# An antibody Fv against a Moritella viscosa RTX protein

A lysine stands out at this site as its only basic residue, just past an acidic loop and near strands bearing isoleucine and valine. The target was a Moritella viscosa protein classed among the RTX toxins and related calcium-binding proteins, possibly a single domain of it. Every structure and outcome described here was computed, and none was measured.

Target sequence: MKLNKQKTALALLAVTTLWGCAPTEEEKKQKEEEEKNRPSISLQSVGTITEPVNGATSFPTTVSLSKTAAAKVTVQYAITPLTASGGSDFEVKTGLIEIPAGTLNADIDVTVYGDNVDENDEKFIISLSSPTNANMGNASQVITIMA

Starting Fv: VH: QVQLQQSGADLVRPGASVKLSCTASGFTFTNNYIHWVKQRPEQGLEWIGRIDPKNGSTKYAPKFQDKATLTADTSSNTAYLQLSSLTSEDTAVYYCGRIGRKSSWGQGTTLTVSS VL: DIVMTQSQKLMSTSVGDRVSITCKASQIVVTEVAWYQQKPGQSPKPLIYLASTRHTGVPDRFTGSGSGTDFTLTINNVQSDDLADYFCLQDFNDIYTFGAGTKLELK

Predicted starting complex, target first:
């Protein structure tokens, strides 16, 4: 954000100092301080799981803040295929995670299915996007279903 | 004992096609992907593609999409790499194998394309 | 395609040294990287999968590290038997790609 606006701003220098919507120096400082003080939001690592013999196994994966926040934190998540087949190997799922003000964690429930036939390890990914009131930390993890 | 036994060295003319074989033992063939890798003389490794012998499903690197065809015969536990419209660029050693946690590789097949 | 870049084509070392071979992915691959060793006339030998997990029978002087885009194979206490070519591989998605390789030789 350093290049194209500079030339326009210089051309209008004397007119725009108090004109329109340009942020004040105080407002810029406040925004910078707010960003420094935001927690980061990350997926905690799981890595690998063993395919169930039959049926399904559900387990939580944890979304964590680096520190508590004064306001509710939200983040979108998606559980999507890489090499594994949605519906047959794991449950494809999306949603919104909410971490209440003053708390550190919330869980995403993940479901894996097994028939214990395929010897290939299969993979799917959990992704975070669009955080509010937090900066993005570790935004994704690959889960390997070990056969 | 896990083994992937590849067909012997082959010498072919430009413009021809060739079919290289890879016979598996020591693991359940239909439950494992078979990958193919190319290595030209004094060069690095290039992933060609893989096949799921259970259902014939394939994936190819874009470079090999119009060059290579992967097939499998579950009755003989044998995977095949067919290469078409051969040129001198196809002169290489070709490996078959499993990649990942259960990685195992065949001994390689040397293909020479020469006029 | 995800490009795997091994910036070091050739590395010279001595027995007993510590060597670090690097590999950089053109996009985030999380931890989905493997390392292979190849000696002249031989098939590639698996060393590491999932960025840091050693294959069975690989000596613990071989360690893998990294996540995201930057990955390292470290060989502690290099032995003469470790002189070979080393390749990284990404297996993040359905289309796999190798790095160009790093040759490790004696000074």

The prefixes H: and L: mark the binder's heavy and light chains, and target residues have no prefix. Numbering is sequential along each chain. Each trial was built on, and compared with, the best design so far, called the incumbent.

## The light chain and the strand around Val142

Trial 1 paired H:F27A in CDR-H1 with L:F92V in CDR-L3, and ranked lower than the start. Each mutation removed an aromatic ring, but neither design could be placed reliably on the target, so contacts do not explain the result.

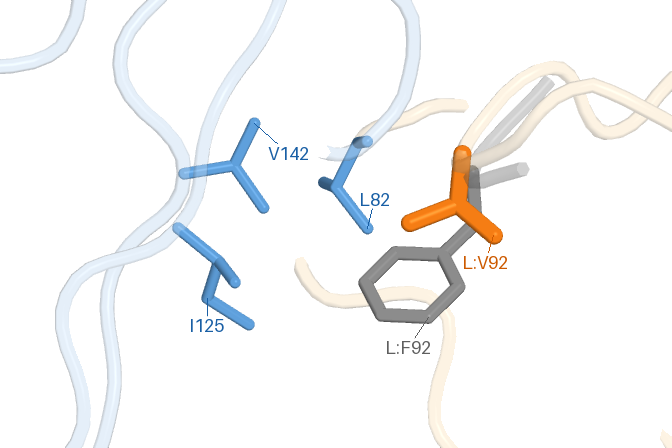
L:F92V is shown with target Leu82, Ile125 and Val142, with the old side chain gray, the new one orange and the target's residues blue. Only one of the repeated predictions is pictured each time, with dashes for its possible hydrogen bonds; some don't hold up in repeat predictions, and the text doesn't count them.

In trial 2, L:V30Y in CDR-L1 was predicted to improve binding. The complex now had a well-defined model, in which L:Tyr30 lay against Ile125, Ser140, Gln141 and Val142 and hydrogen-bonded to Ser140. Tyrosine probably suited this partly greasy, partly polar surface because it offers a broad ring and a hydroxyl, which valine lacks. This design became the incumbent.

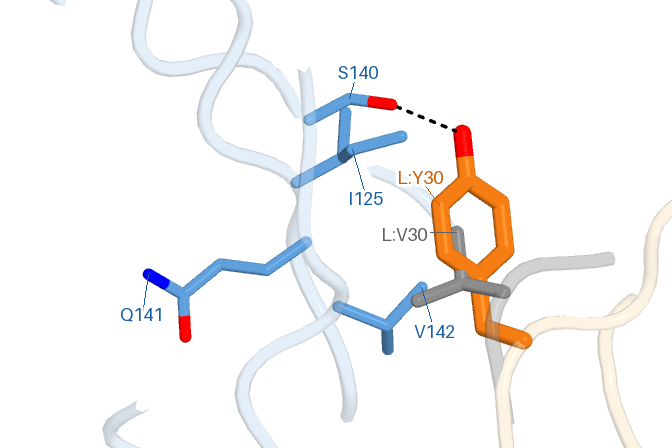
L:V30Y is shown with target Ile125, Ser140, Gln141 and Val142.

## CDR-H1 at Asn120 and CDR-L1 at Ser140

Trial 3 combined H:Y33W in CDR-H1 with L:D94L in CDR-L3, and ranked far lower. H:Tyr33 had rested on Asn120, bonded to it through the binder's backbone, and hydrogen-bonded to Glu122, whereas L:Asp94 had only grazed Thr83. The variant had no reliable placement. Tryptophan may have been too bulky, although neither mutation was tested alone.

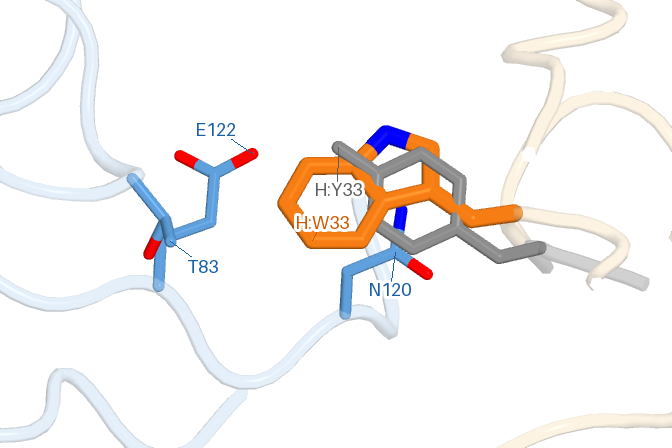
H:Y33W is shown with target Thr83, Asn120 and Glu122.

With L:Y30G in trial 4, predicted affinity was far lower. Glycine left no side chain to cover Ile125 and Val142 or reach Ser140, and the binding geometry became uncertain again. Added loop flexibility may also have contributed.

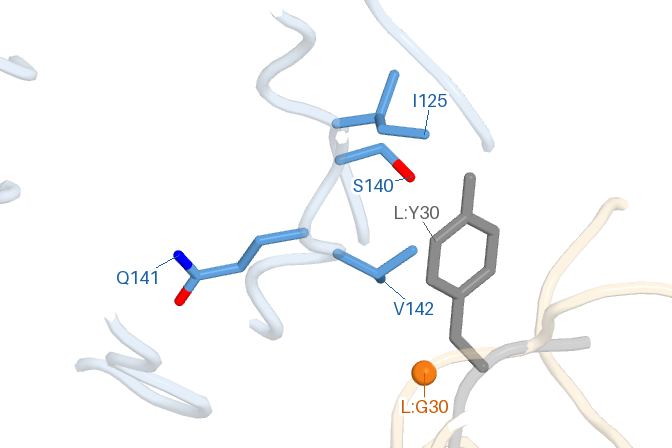
L:Y30G is shown with target Ile125, Ser140, Gln141 and Val142.

Trial 5 tried L:Y30E, and the predicted effect was strongly negative. No dependable complex emerged. Glutamate can accept a hydrogen bond from serine, but it would bring a charge to Ile125 and Val142. Taken with valine and glycine, this suggested that the position needed a large, uncharged surface.

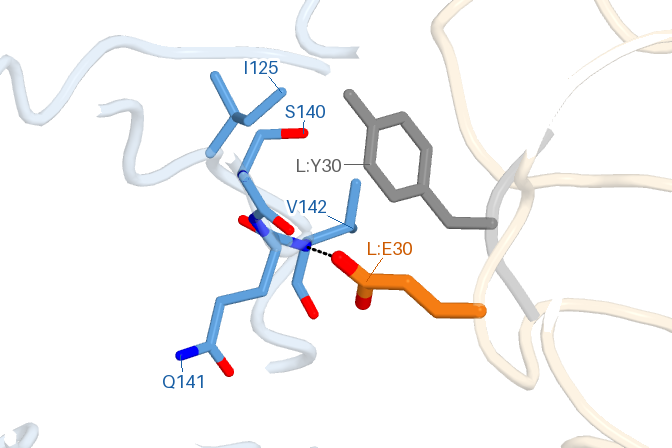
L:Y30E is shown with target Ile125, Ser140, Gln141 and Val142.

## CDR-L3 beside Lys123 and Leu82

L:D91W and L:F92W, made together in trial 6, were predicted to impair binding severely. L:Asp91 had held Lys123 through a salt bridge and a backbone hydrogen bond, while L:Phe92 had leaned on Leu82 and Val142. The variant could not be positioned with confidence. Lost charge pairing or crowding by adjacent tryptophans could account for that.

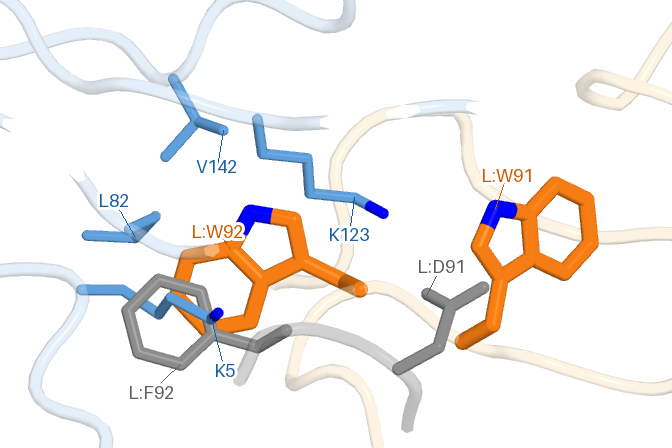
L:D91W and L:F92W are shown with target Lys5, Leu82, Lys123 and Val142.

Trial 7 made L:D91E alone and ranked lower. Although the negative charge remained, the salt bridge and backbone hydrogen bond gave way to a faint contact with Lys123. The extra methylene probably misplaced the carboxylate, since a salt bridge depends on reach as well as charge.

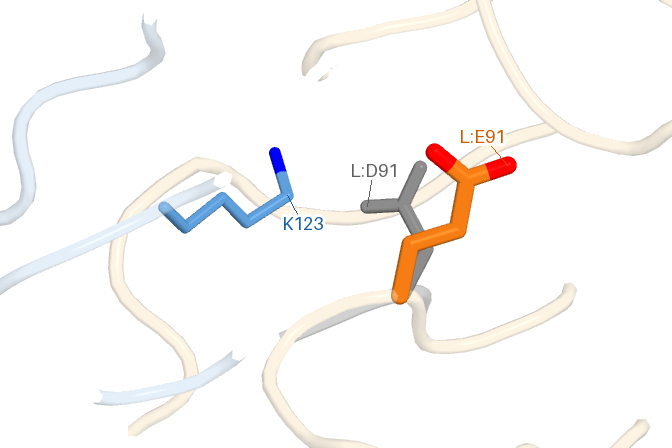
L:D91E is shown with target Lys123.

For trial 8, H:K102R in CDR-H3 came with L:F92E, and predicted affinity was much lower. In the incumbent, H:Lys102 formed a salt bridge with Glu119, but the variant's contacts could not be established. Arginine kept the charge in a different shape, while glutamate put an acid where a ring had met Leu82 and Val142. The latter looked harsher, though the pairing left the cause open.

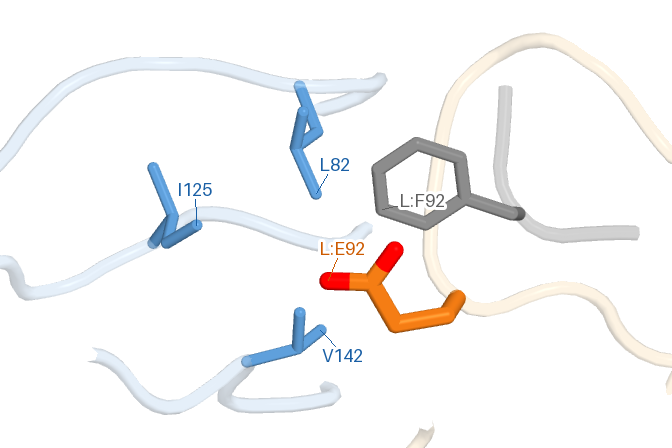
L:F92E is shown with target Leu82, Ile125 and Val142.

## Polar partners of Glu119 and Lys123

Trial 9 joined H:N32T in CDR-H1 to the framework mutation L:Y49M, with a large negative predicted effect. H:Asn32 had sat against Glu119 and hydrogen-bonded to it, and L:Tyr49 had merely brushed Met146. No clear binding mode remained. The shorter, branched threonine may have missed Glu119, but a framework effect was also possible.

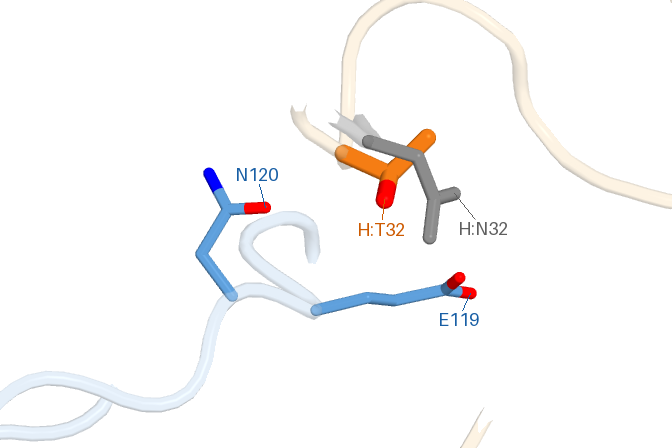
H:N32T is shown with target Glu119 and Asn120.

In trial 10, L:E32R in CDR-L1 plus L:N93R in CDR-L3 ranked far below the incumbent. L:Glu32 had contacted Val142 and formed a salt bridge with Lys123, while L:Asn93 had scarcely reached Thr83. The variant's position was unresolved. Repulsion between L:Arg32 and Lys123 was plausible, though the mutations were not separated.

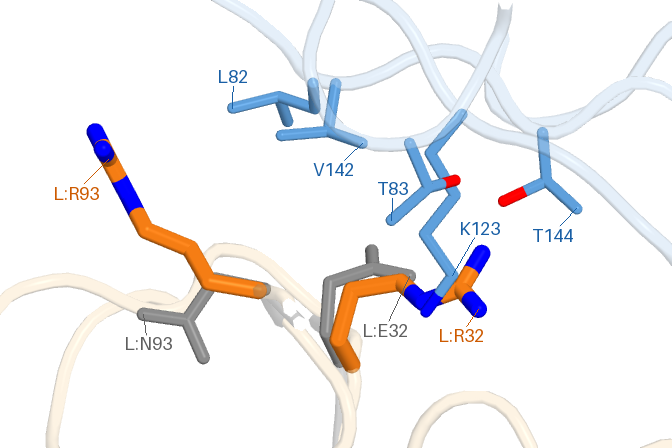
L:E32R and L:N93R are shown on the variant laid onto the incumbent's pose, with target Leu82, Thr83, Lys123, Val142 and Thr144.

Trial 11 introduced H:T28K in CDR-H1 with H:K102H, and the pair was predicted to impair binding greatly. H:Thr28 had made only marginal contact with Glu119, the salt-bridge partner of H:Lys102. Histidine is shorter than lysine and mostly neutral, so that bridge may have been lost. With no trustworthy model and paired mutations, this remained an inference.

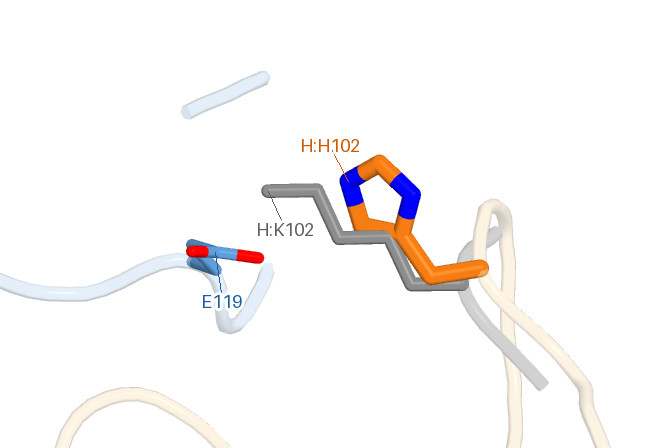
H:K102H is shown with target Glu119.

## CDR-H1 along the acidic loop

H:Y33N, in trial 12, left predicted affinity essentially unchanged. Asparagine kept the packing and backbone hydrogen bond at Asn120 and added a hydrogen bond there. The bond to Glu122 disappeared, as did the backbone bond from H:Asn31 to Asn120. Gains and losses apparently balanced, and the incumbent kept its tyrosine.

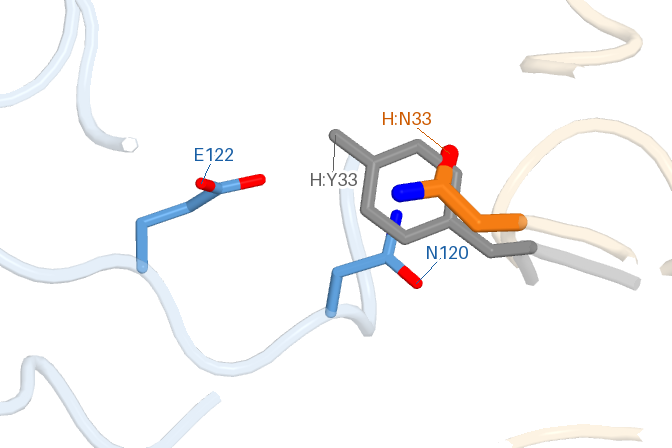
H:Y33N is shown with target Asn120 and Glu122.

Trial 13 made H:N31R, which ranked higher. Asparagine had hydrogen-bonded to the backbone of Val117. Arginine reached the backbone of Asn116 instead and extended the packing on Val117 and Glu119 to Asp118, keeping its own main-chain bonds to Glu119 and Asn120. Nearby, H:Lys102 gained a bond to the Glu119 backbone, while H:Asn32 lost its packing on that residue. A long, positive side chain probably suited this acidic loop, even without a modelled salt bridge. The mutation was carried forward.

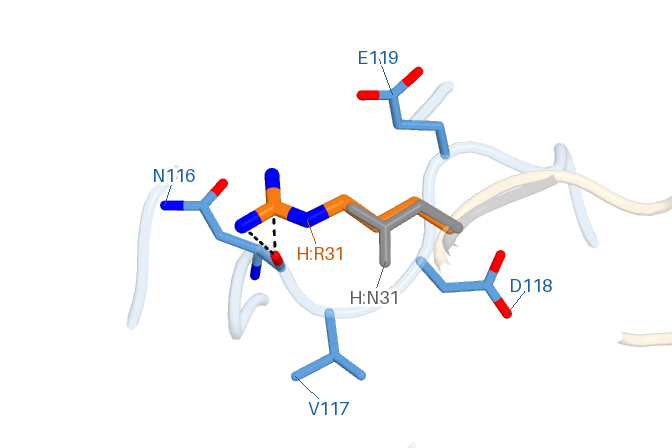
H:N31R is shown with target Asn116, Val117, Asp118 and Glu119.

## The light chain between Lys123 and Val142

Trial 14 combined L:E32Q with L:F92L, and the predicted effect was positive. L:Gln32 stayed against Lys123 and Val142, replacing the salt bridge with a hydrogen bond. L:Leu92 only skimmed Leu82, Thr83, Lys123 and Val142, where phenylalanine had packed against Leu82 and Val142. These contacts do not readily explain the gain. A neutral amide may have been easier to bury, but neither mutation could be credited alone. Both were kept.

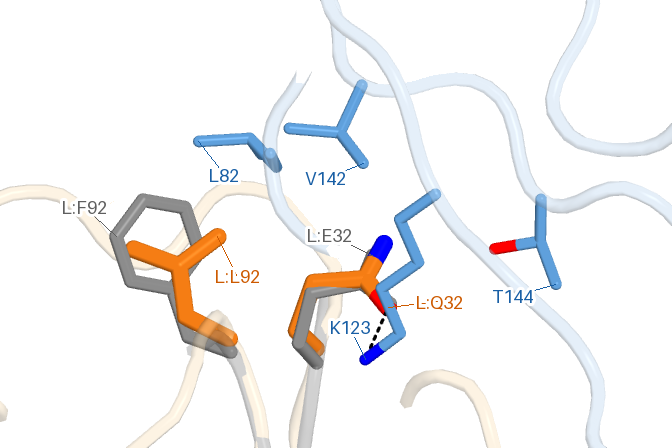
L:E32Q and L:F92L are shown with target Leu82, Lys123, Val142 and Thr144.

## The whole interface

The best design carried H:N31R, L:V30Y, L:E32Q and L:F92L. It ranked far higher than the start, with a confidently predicted interface.

Final Fv: VH: QVQLQQSGADLVRPGASVKLSCTASGFTFTRNYIHWVKQRPEQGLEWIGRIDPKNGSTKYAPKFQDKATLTADTSSNTAYLQLSSLTSEDTAVYYCGRIGRKSSWGQGTTLTVSS VL: DIVMTQSQKLMSTSVGDRVSITCKASQIVYTQVAWYQQKPGQSPKPLIYLASTRHTGVPDRFTGSGSGTDFTLTINNVQSDDLADYFCLQDLNDIYTFGAGTKLELK

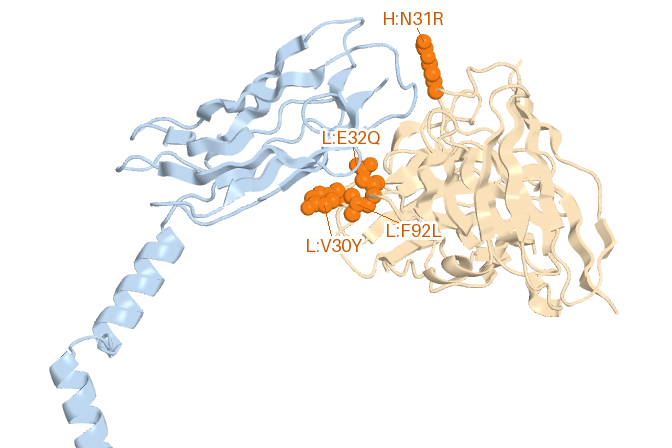
The final complex is shown with the target pale blue, the binder pale orange and the side chains that differ from the start as orange spheres.

On the light chain, the predictions favored a tyrosine, L:Tyr30, across Ser140 to Val142, and a short acid, L:Asp91, at Lys123. They also preferred neutral, polar L:Gln32 and hydrophobic L:Leu92 as a pair.

Along the acidic loop, they favored long, basic side chains and hydrogen-bonding groups: H:Arg31 from Asn116 to Asn120, H:Asn32 and H:Lys102 at Glu119, and either H:Tyr33 or H:Asn33 at Asn120. H:Arg101 paired with Asp121 and H:Lys54 rested on Val117, though neither was varied.

The clearest things to avoid were replacing L:Tyr30 with a small or acidic residue and lengthening L:Asp91. Paired mutations argued less directly against positive charge facing Lys123, tryptophan at the tested contacts, an acid beside Leu82 and Val142, and disturbing the partners of Glu119.